# A minibinder on NAD(P)H-dependent oxidoreductase subunit E

The binder covered a patch of bacterial NAD(P)H-dependent oxidoreductase subunit E made up of a helical face, several neighbouring loops and an exposed strand edge. It was an 85-residue minibinder that approached mainly with its own strands.

Target sequence: MSAVAQILSRPDLPDRADRDAPNILKTLLAIQSEVGHVPPASVPEIAAALGVTDAEVAGVLSFYPDLRTSAPGRHVVRVCQGESCVANHCGRVLKEFEKKLGVSLGETTRDGRFTLEKVYCAGNCAAAPTVMIGEDVHGRVTPEKVGTLLKDCR

Starting binder: GIEHLITVHRIVYEGGESREELLEYVEFDSSVSREEVIEKAKEILKKLLKQRKDYKKIYFGETTALAYRGNDIEMFEVRVYRVKN

Folding the sequences together gives this model.
Amino acid sequence: MSAVAQILSRPDLPDRADRDAPNILKTLLAIQSEVGHVPPASVPEIAAALGVTDAEVAGVLSFYPDLRTSAPGRHVVRVCQGESCVANHCGRVLKEFEKKLGVSLGETTRDGRFTLEKVYCAGNCAAAPTVMIGEDVHGRVTPEKVGTLLKDCR
Amino acid sequence: GIEHLITVHRIVYEGGESREELLEYVEFDSSVSREEVIEKAKEILKKLLKQRKDYKKIYFGETTALAYRGNDIEMFEVRVYRVKN
């Protein structure tokens, strides 16, 4: 049984008689939370489970930018864009990540190693600028440190 | 020094957009183990969802949940980080 099929069998998922976009969205968010993304090949299976059309599922999937259709990279790099980090020039750090990785926010490197995202943390974080890599948080990140941070990621 | 961090996020879904809001930021020094920090994260989620009594809930593990009521759709993510300095 696929990971998607296992999630679709959960008893706490939305009522199949409810065809509203929120019902579809709740299911897609559940799949993304457990799988990491919503595989496009799973759209017919999701539609069948919910009693809706493939087009309705695809429509919701394309409508919300938070929903991913490809696996995130092995290392998800989140650069904080919170008020404290902006005040400490986090834009320079983000630009250096984009340069080193060759991708923009929301994109994954071609080798599948890195996905670059934004995050908002506390506005008074004394360790600004802050970068999260997976479950690790790094403070006082400068553009000069970006290379080292990335080198420590397999 | 600070060894662990909890961040608490509310993500609101409306009109084809999502907006992420930081609700809470909690630091932990070396006197608190990672296991204790994880238990605190679970407790924070439970407290947030008690404030949503008239919402239906879908849980993704013990630190993430979707709360919904009609077209009101919110996701709560309680993230645990190790601090690297």

All structures and outcomes here came from computation, and none was measured in the lab. Each variant was compared with its parent, the best design up to that point. Mutated positions always belong to the binder.

## The helical face and the strand edge

The first variant combined Y to A at position 13, Y to M at position 25 and L to F at position 66. Y13 had rested against target L25, L29, Y64 and D66, Y25 against target A122, and L66 against target K26. Versus the parent, it was predicted to bind far worse. No reliable pose emerged. Losing the broadly engaged Y13 ring was a plausible cause, though any of the three could have contributed.

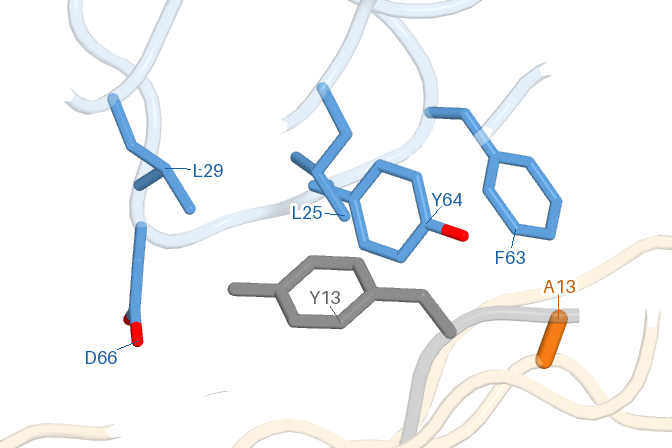
Y to A at position 13 near target L25, L29, F63, Y64 and D66, with the old side chain gray, the new one orange and target residues blue. Each close-up shows one of several predicted models, with close polar atoms joined by dashes; some don't hold up in repeat predictions, and the text doesn't count them.

Next came I to V at position 2, T to I at position 7 and I to L at position 58. Only I58 had steady partners, target D12 and L13. The set seemed to help predicted binding and became the parent. L58 kept those partners, V2 stayed uninvolved, and I7 reached target A122. Binder H9 gained a hydrogen bond to the target's C121 backbone, and binder Y13 gained one to target D66. A greasier side chain may have suited A122, but no mutation was isolated.

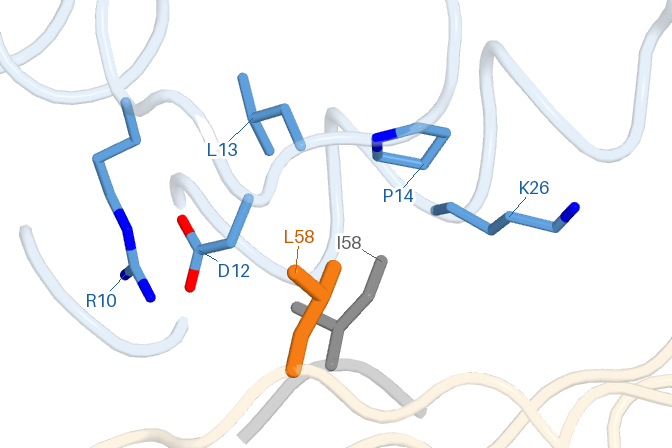
I to L at position 58, beside target R10, D12, L13, P14 and K26.

The binder was then altered by Y to N at position 81, in its last strand, where the ring had lain across target M132, E135 and V137. Its modelled grip loosened. N81 retained only V137, and several distant contacts slipped. A short polar amide probably could not cover this partly hydrophobic surface.

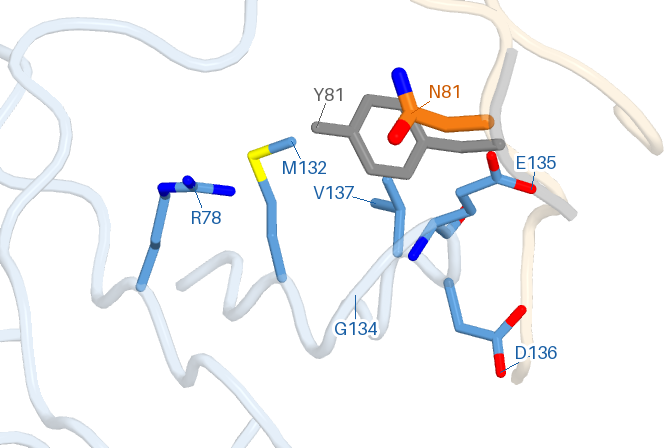
Y to N at position 81, with target R78, M132, E135 and V137.

Y to L at position 13 replaced the first-strand tyrosine that touched target L25, L29 and Y64 and hydrogen-bonded to target D66. With leucine in place, predicted affinity fell sharply. The binder shifted, L13 settled against target F63 and Y64, and binder S18 lost its hydrogen bond to D66. Hydrophobicity alone was apparently not enough without the reach of a flat ring.

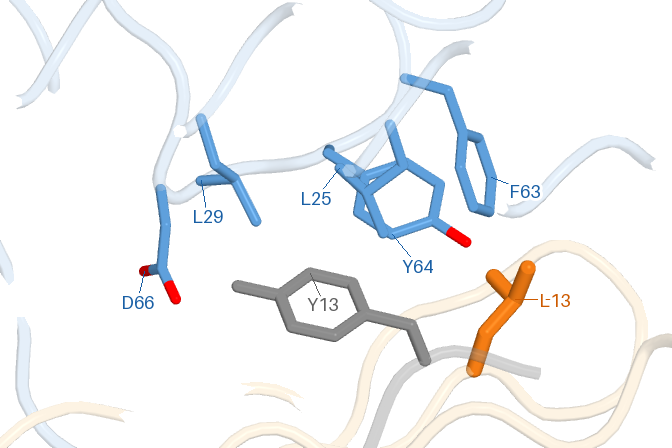
Y to L at position 13, among target L25, L29, F63, Y64 and D66.

M to E at position 75 exchanged a last-strand methionine that had leaned on target L29. Computed affinity improved, and the mutation was carried forward. E75 had no steady partner, while binder I73 took up contact with L29. Binder Y13 lost its hydrogen bond to target D66, and binder L58 left target L13. These contacts did not clearly explain the gain.

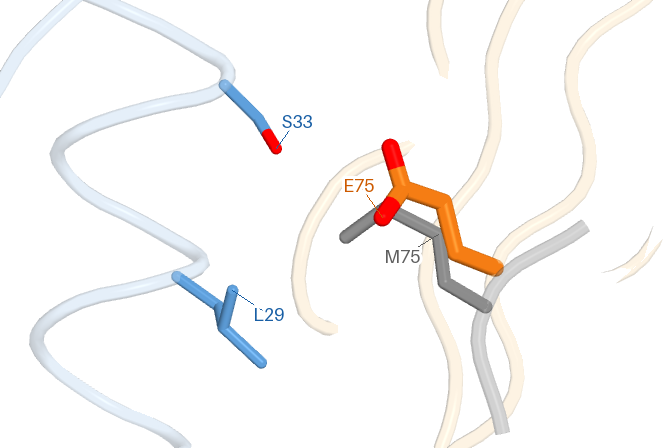
M to E at position 75, near target L29 and S33.

Y to F at position 13 removed just the hydroxyl from the ring lying against target L25, L29, Y64 and D66. Compared with the parent, this variant was predicted to bind worse. F13 kept the same neighbours, which may be why it cost less than leucine. The hydroxyl might have favored acidic D66, but this parent showed no steady hydrogen bond there, so the explanation remained tentative.

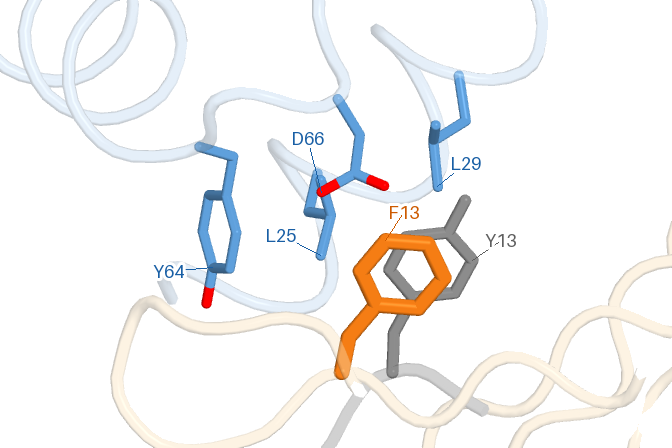
Y to F at position 13, with target L25, L29, Y64 and D66.

Y to T at position 25 was paired with Y to L at position 81. Y25 now lay on target G123 and N124, hydrogen-bonding to the latter, and Y81 covered target M132, E135 and V137. The pair appeared to hurt modelled binding. T25 only grazed G123, whereas L81 kept the tyrosine's partners. Shorter reach at 25 or poorer coverage at 81 could have been responsible.

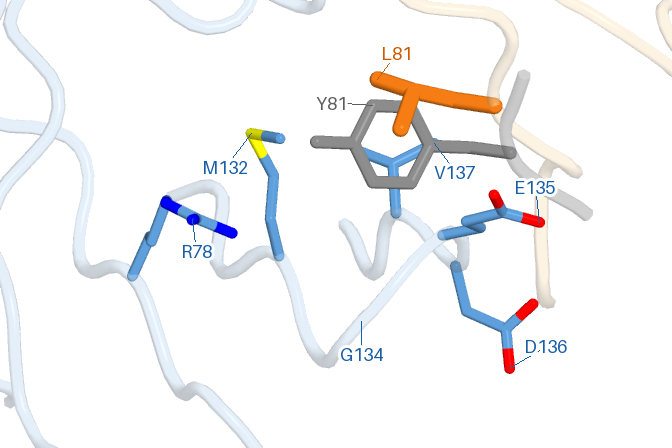
Y to L at position 81, with target R78, M132, E135 and V137.

Another variant carried I to W at position 73 and K to N at position 84. I73 had nestled against target L25, K26 and L29, while K84 touched target D136 and H138 and made a backbone hydrogen bond with target V137. The predicted hold on the target weakened greatly, and the binder found no convincing placement. Tryptophan may have crowded the helix, or the strand edge may have needed lysine's length and charge.

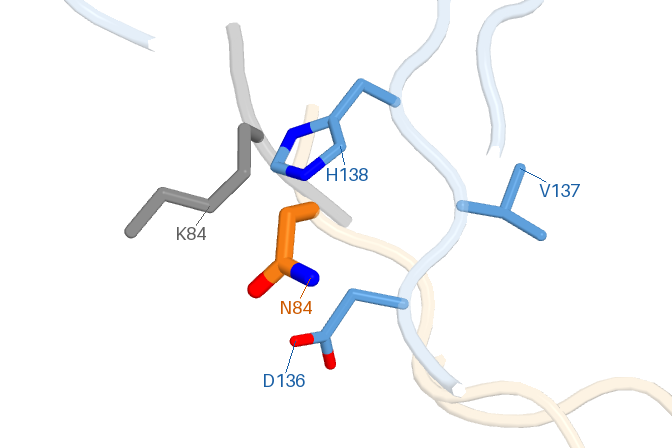
K to N at position 84, beside target D136, V137 and H138.

## The loops around the site

S to N at position 18, L to V at position 22 and L to Y at position 58 went in together. S18 had hydrogen-bonded to target D66, and L22 had brushed target C121 through G123. L58 touched target K26 and bonded through its backbone to target R10. With all three, expected affinity fell. N18 kept its bond, V22 met target Y120 through A122, and Y58 bonded to R10 and spread over target D12, P14 and A30. However, binder I7, H9 and Y13 each lost a contact, suggesting that the local gains disturbed the fit elsewhere.

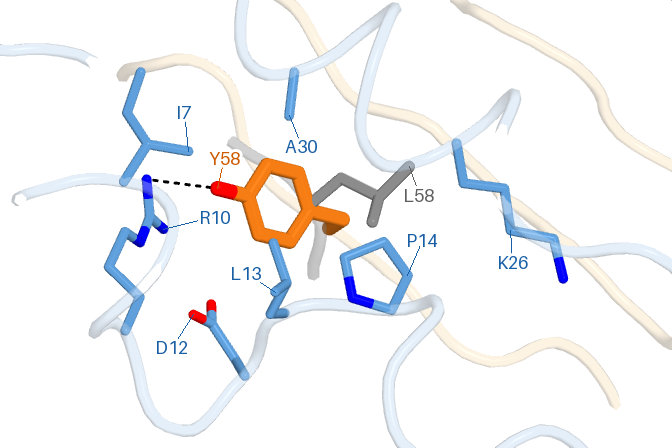
L to Y at position 58, with target R10, D12, P14, K26 and A30.

Y to A at position 13 returned, with G to S at position 16. Y13 had spanned target L25, L29, Y64 and D66, and G16, in a loop, had skimmed target F63 and Y64. Computed affinity worsened greatly. The binder moved, leaving A13 against F63 alone and S16 without a steady partner. The shift recalled the leucine variant and again pointed to the missing ring, though serine could have added to the damage.

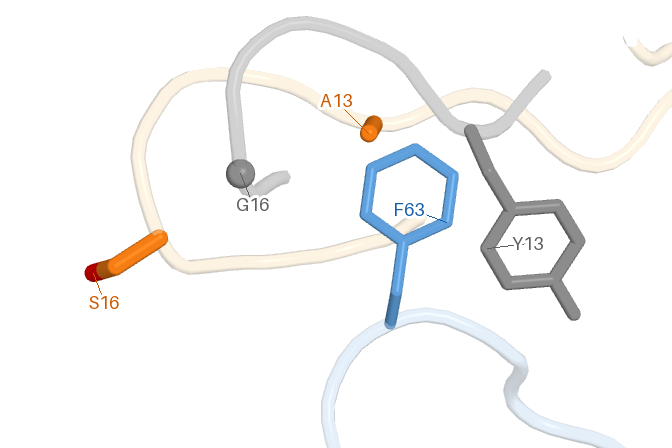
Y to A at position 13 and G to S at position 16 near target F63, with the parent overlaid on the variant's pose.

G to E at position 70 came with V to R at position 83. G70, in a loop, had a backbone hydrogen bond to target K26, and V83 sat on target V137. Against the parent, predicted binding was worse. E70 preserved the bond, but R83 made only glancing contact with target N124, A127 and V137. Trading snug hydrophobic packing for a long charged chain was a reasonable suspect, although it was never tested alone.

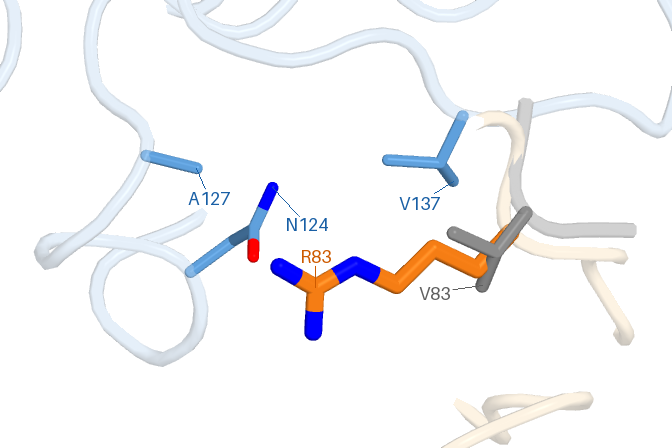
V to R at position 83, near target N124, A127 and V137.

L to K at position 5 changed a first-strand leucine that also lay on target V137. This seemed to harm predicted binding. K5 formed hydrogen bonds to target N124 and the G123 backbone, while binder Y25 lost its hold on N124. The new polar contacts probably did not repay the cost of confining a charge and uncovering V137.

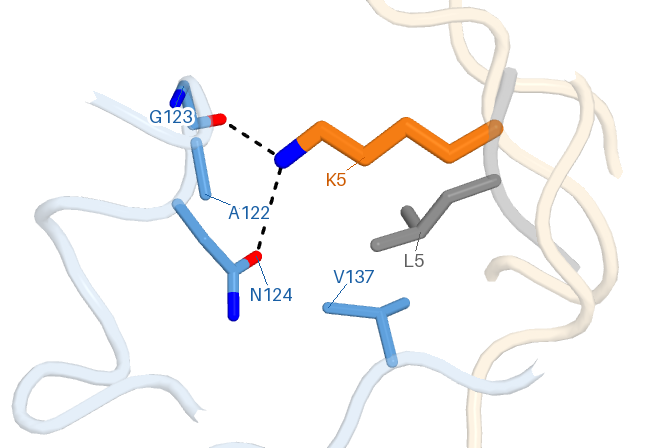
L to K at position 5, with target A122, G123, N124 and V137.

The binder next received E to R at position 17 and L to G at position 66. E17 had been at the fringe of target Y64, and L66 now rested on target L29. The modelled grip tightened, and both mutations joined the parent. R17 remained peripheral and G66 had no steady contact, but binder L58 and E75 now reached L29 as binder I73 left it. Removing bulk may have let the sheet settle, though the charge reversal could also have mattered.

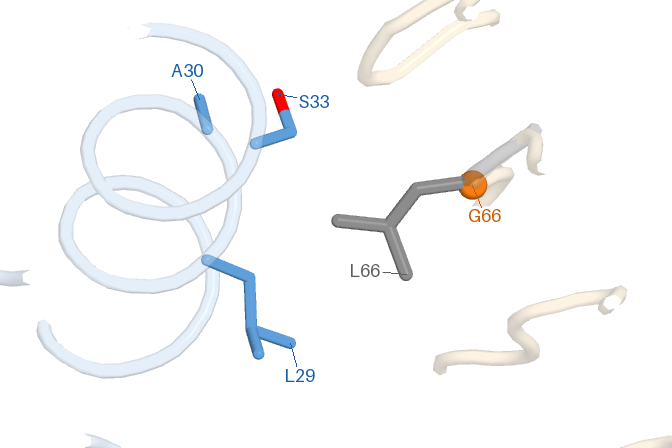
L to G at position 66, facing target L29, A30 and S33.

## The strand edge and the rim

L to H at position 5 accompanied R to A at position 82. L5 had covered target V137, and the R82 backbone had paired with target E135 and V137. With these in the binder, predicted affinity dropped steeply. H5 made no steady contact, and A82 kept only the E135 bond. Alanine can still make backbone bonds, so the strand probably moved, though either mutation could have caused that.

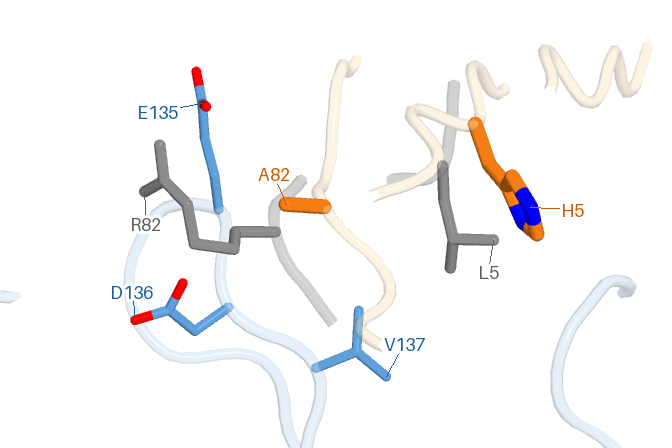
R to A at position 82 and L to H at position 5, with target E135, D136 and V137.

Y to K at position 25 replaced the second-strand ring that lay on target G123 and N124 and hydrogen-bonded to N124. Computed affinity was roughly maintained, and the parent stayed. K25 merely brushed target C121 and N124. Binder I7 and H9 switched to adjacent target residues, and binder L5 lost target V137. This loop apparently allowed more than one arrangement, so the tyrosine was not essential.

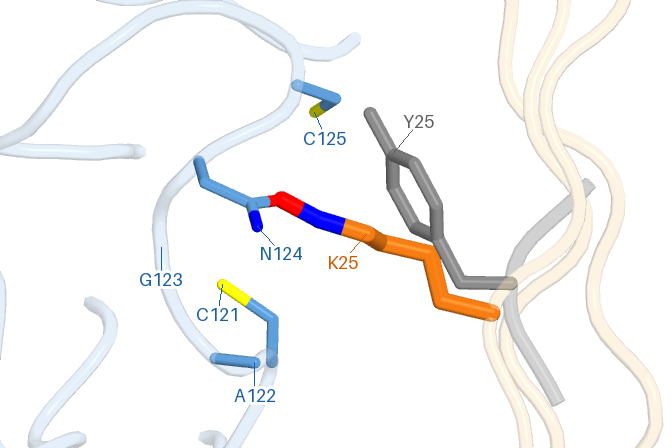
Y to K at position 25, beside the target loop from C121 to C125.

V to S at position 80 changed a last-strand residue that hardly reached target E135. The variant was predicted to bind about as well as the parent and was not kept. S80 was equally marginal, probably explaining the tolerance. Binder R82 gained salt bridges to target E135 and D136 without a clear benefit.

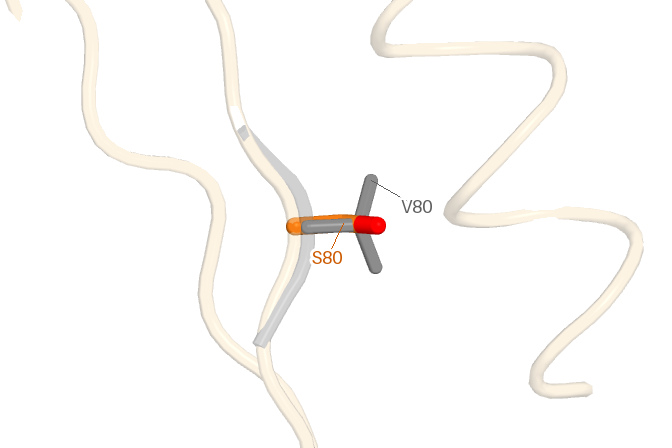
V to S at position 80, with no target residue close enough to be drawn.

K to F at position 57 swapped a third-strand lysine on the outskirts of target R10 and D12. It seemed not to matter for predicted binding, so the parent was retained. F57 made a hydrogen bond to R10 through its backbone, which needs no particular side chain, and the ring apparently found nothing useful to cover.

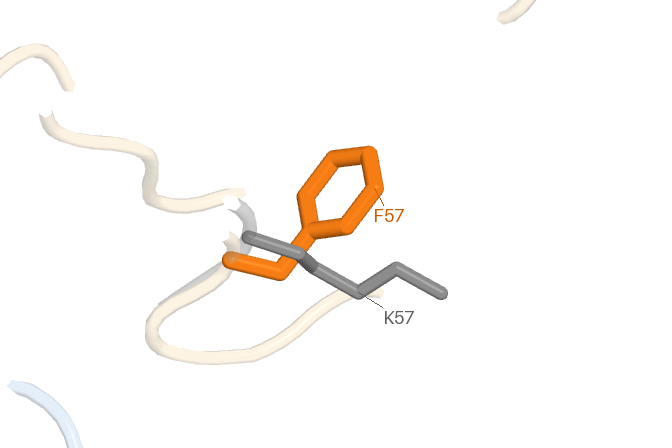
K to F at position 57, with no target residue near enough to be shown.

N to R at position 71, E to D at position 77 and R to M at position 82 were introduced together. N71 had touched target P22, E77 had formed a salt bridge with target R78, and the R82 backbone had paired with target E135 and V137. The modelled grip loosened greatly, and no dependable pose was found. The shorter aspartate may have missed R78, or losing arginine beside the acidic strand edge may have hurt, but the effects could not be separated.

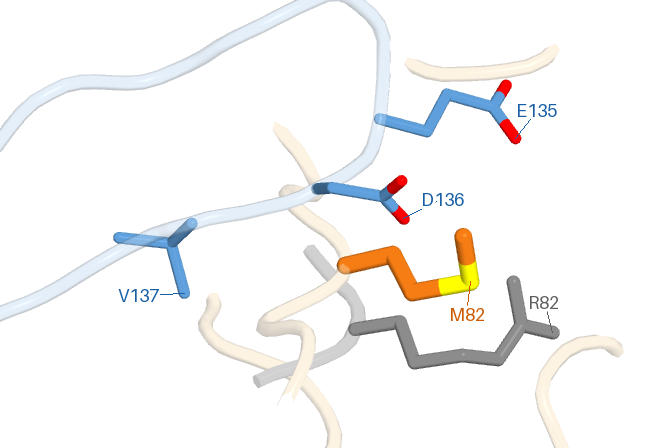
R to M at position 82 near target E135, D136 and V137, with the variant overlaid on the earlier design's pose.

## What this target wants from a binder

The best design carried V2, I7, R17, L58, G66 and E75. It was predicted to bind far better than the starting binder, with a confidently modelled interface.

Final binder: GVEHLIIVHRIVYEGGRSREELLEYVEFDSSVSREEVIEKAKEILKKLLKQRKDYKKLYFGETTAGAYRGNDIEEFEVRVYRVKN

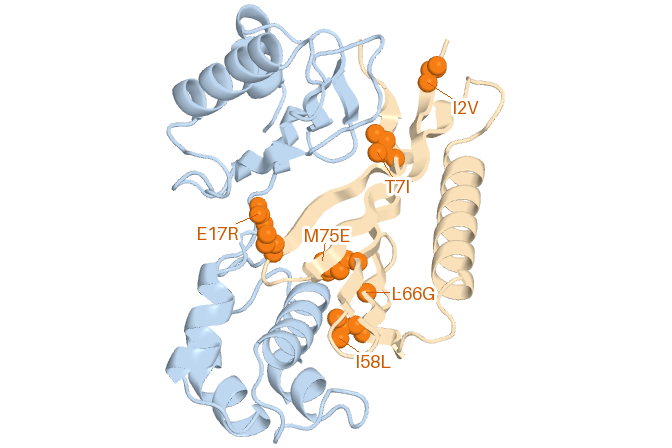
The whole final complex, with the target pale blue, the binder pale orange and side chains that differ from the start as orange spheres.

The predictions favored tyrosine at binder position 13, spanning target L25, L29 and Y64 with its hydroxyl available to D66. Phenylalanine was worse there, and leucine far worse. At the strand edge they favored a broad side chain such as Y81 over target M132 and V137, hydrophobic L5 and probably V83 against V137, and intact backbone pairing through R82 and K84. The evidence for those last two side chains, as for I73 on the helix and E77 opposite target R78, came only from combined mutations.

Near target L29, the predictions favored glutamate over methionine at 75 and accepted glycine at 66. Binder I7 and H9 engaged the target's C121 and A122, while positions 25, 57 and 80 each tolerated a very different residue. The changes to avoid were shrinking the ring at 13, putting a small polar residue at 81, and trading hydrophobic cover of target V137 for charge, even when that added hydrogen bonds.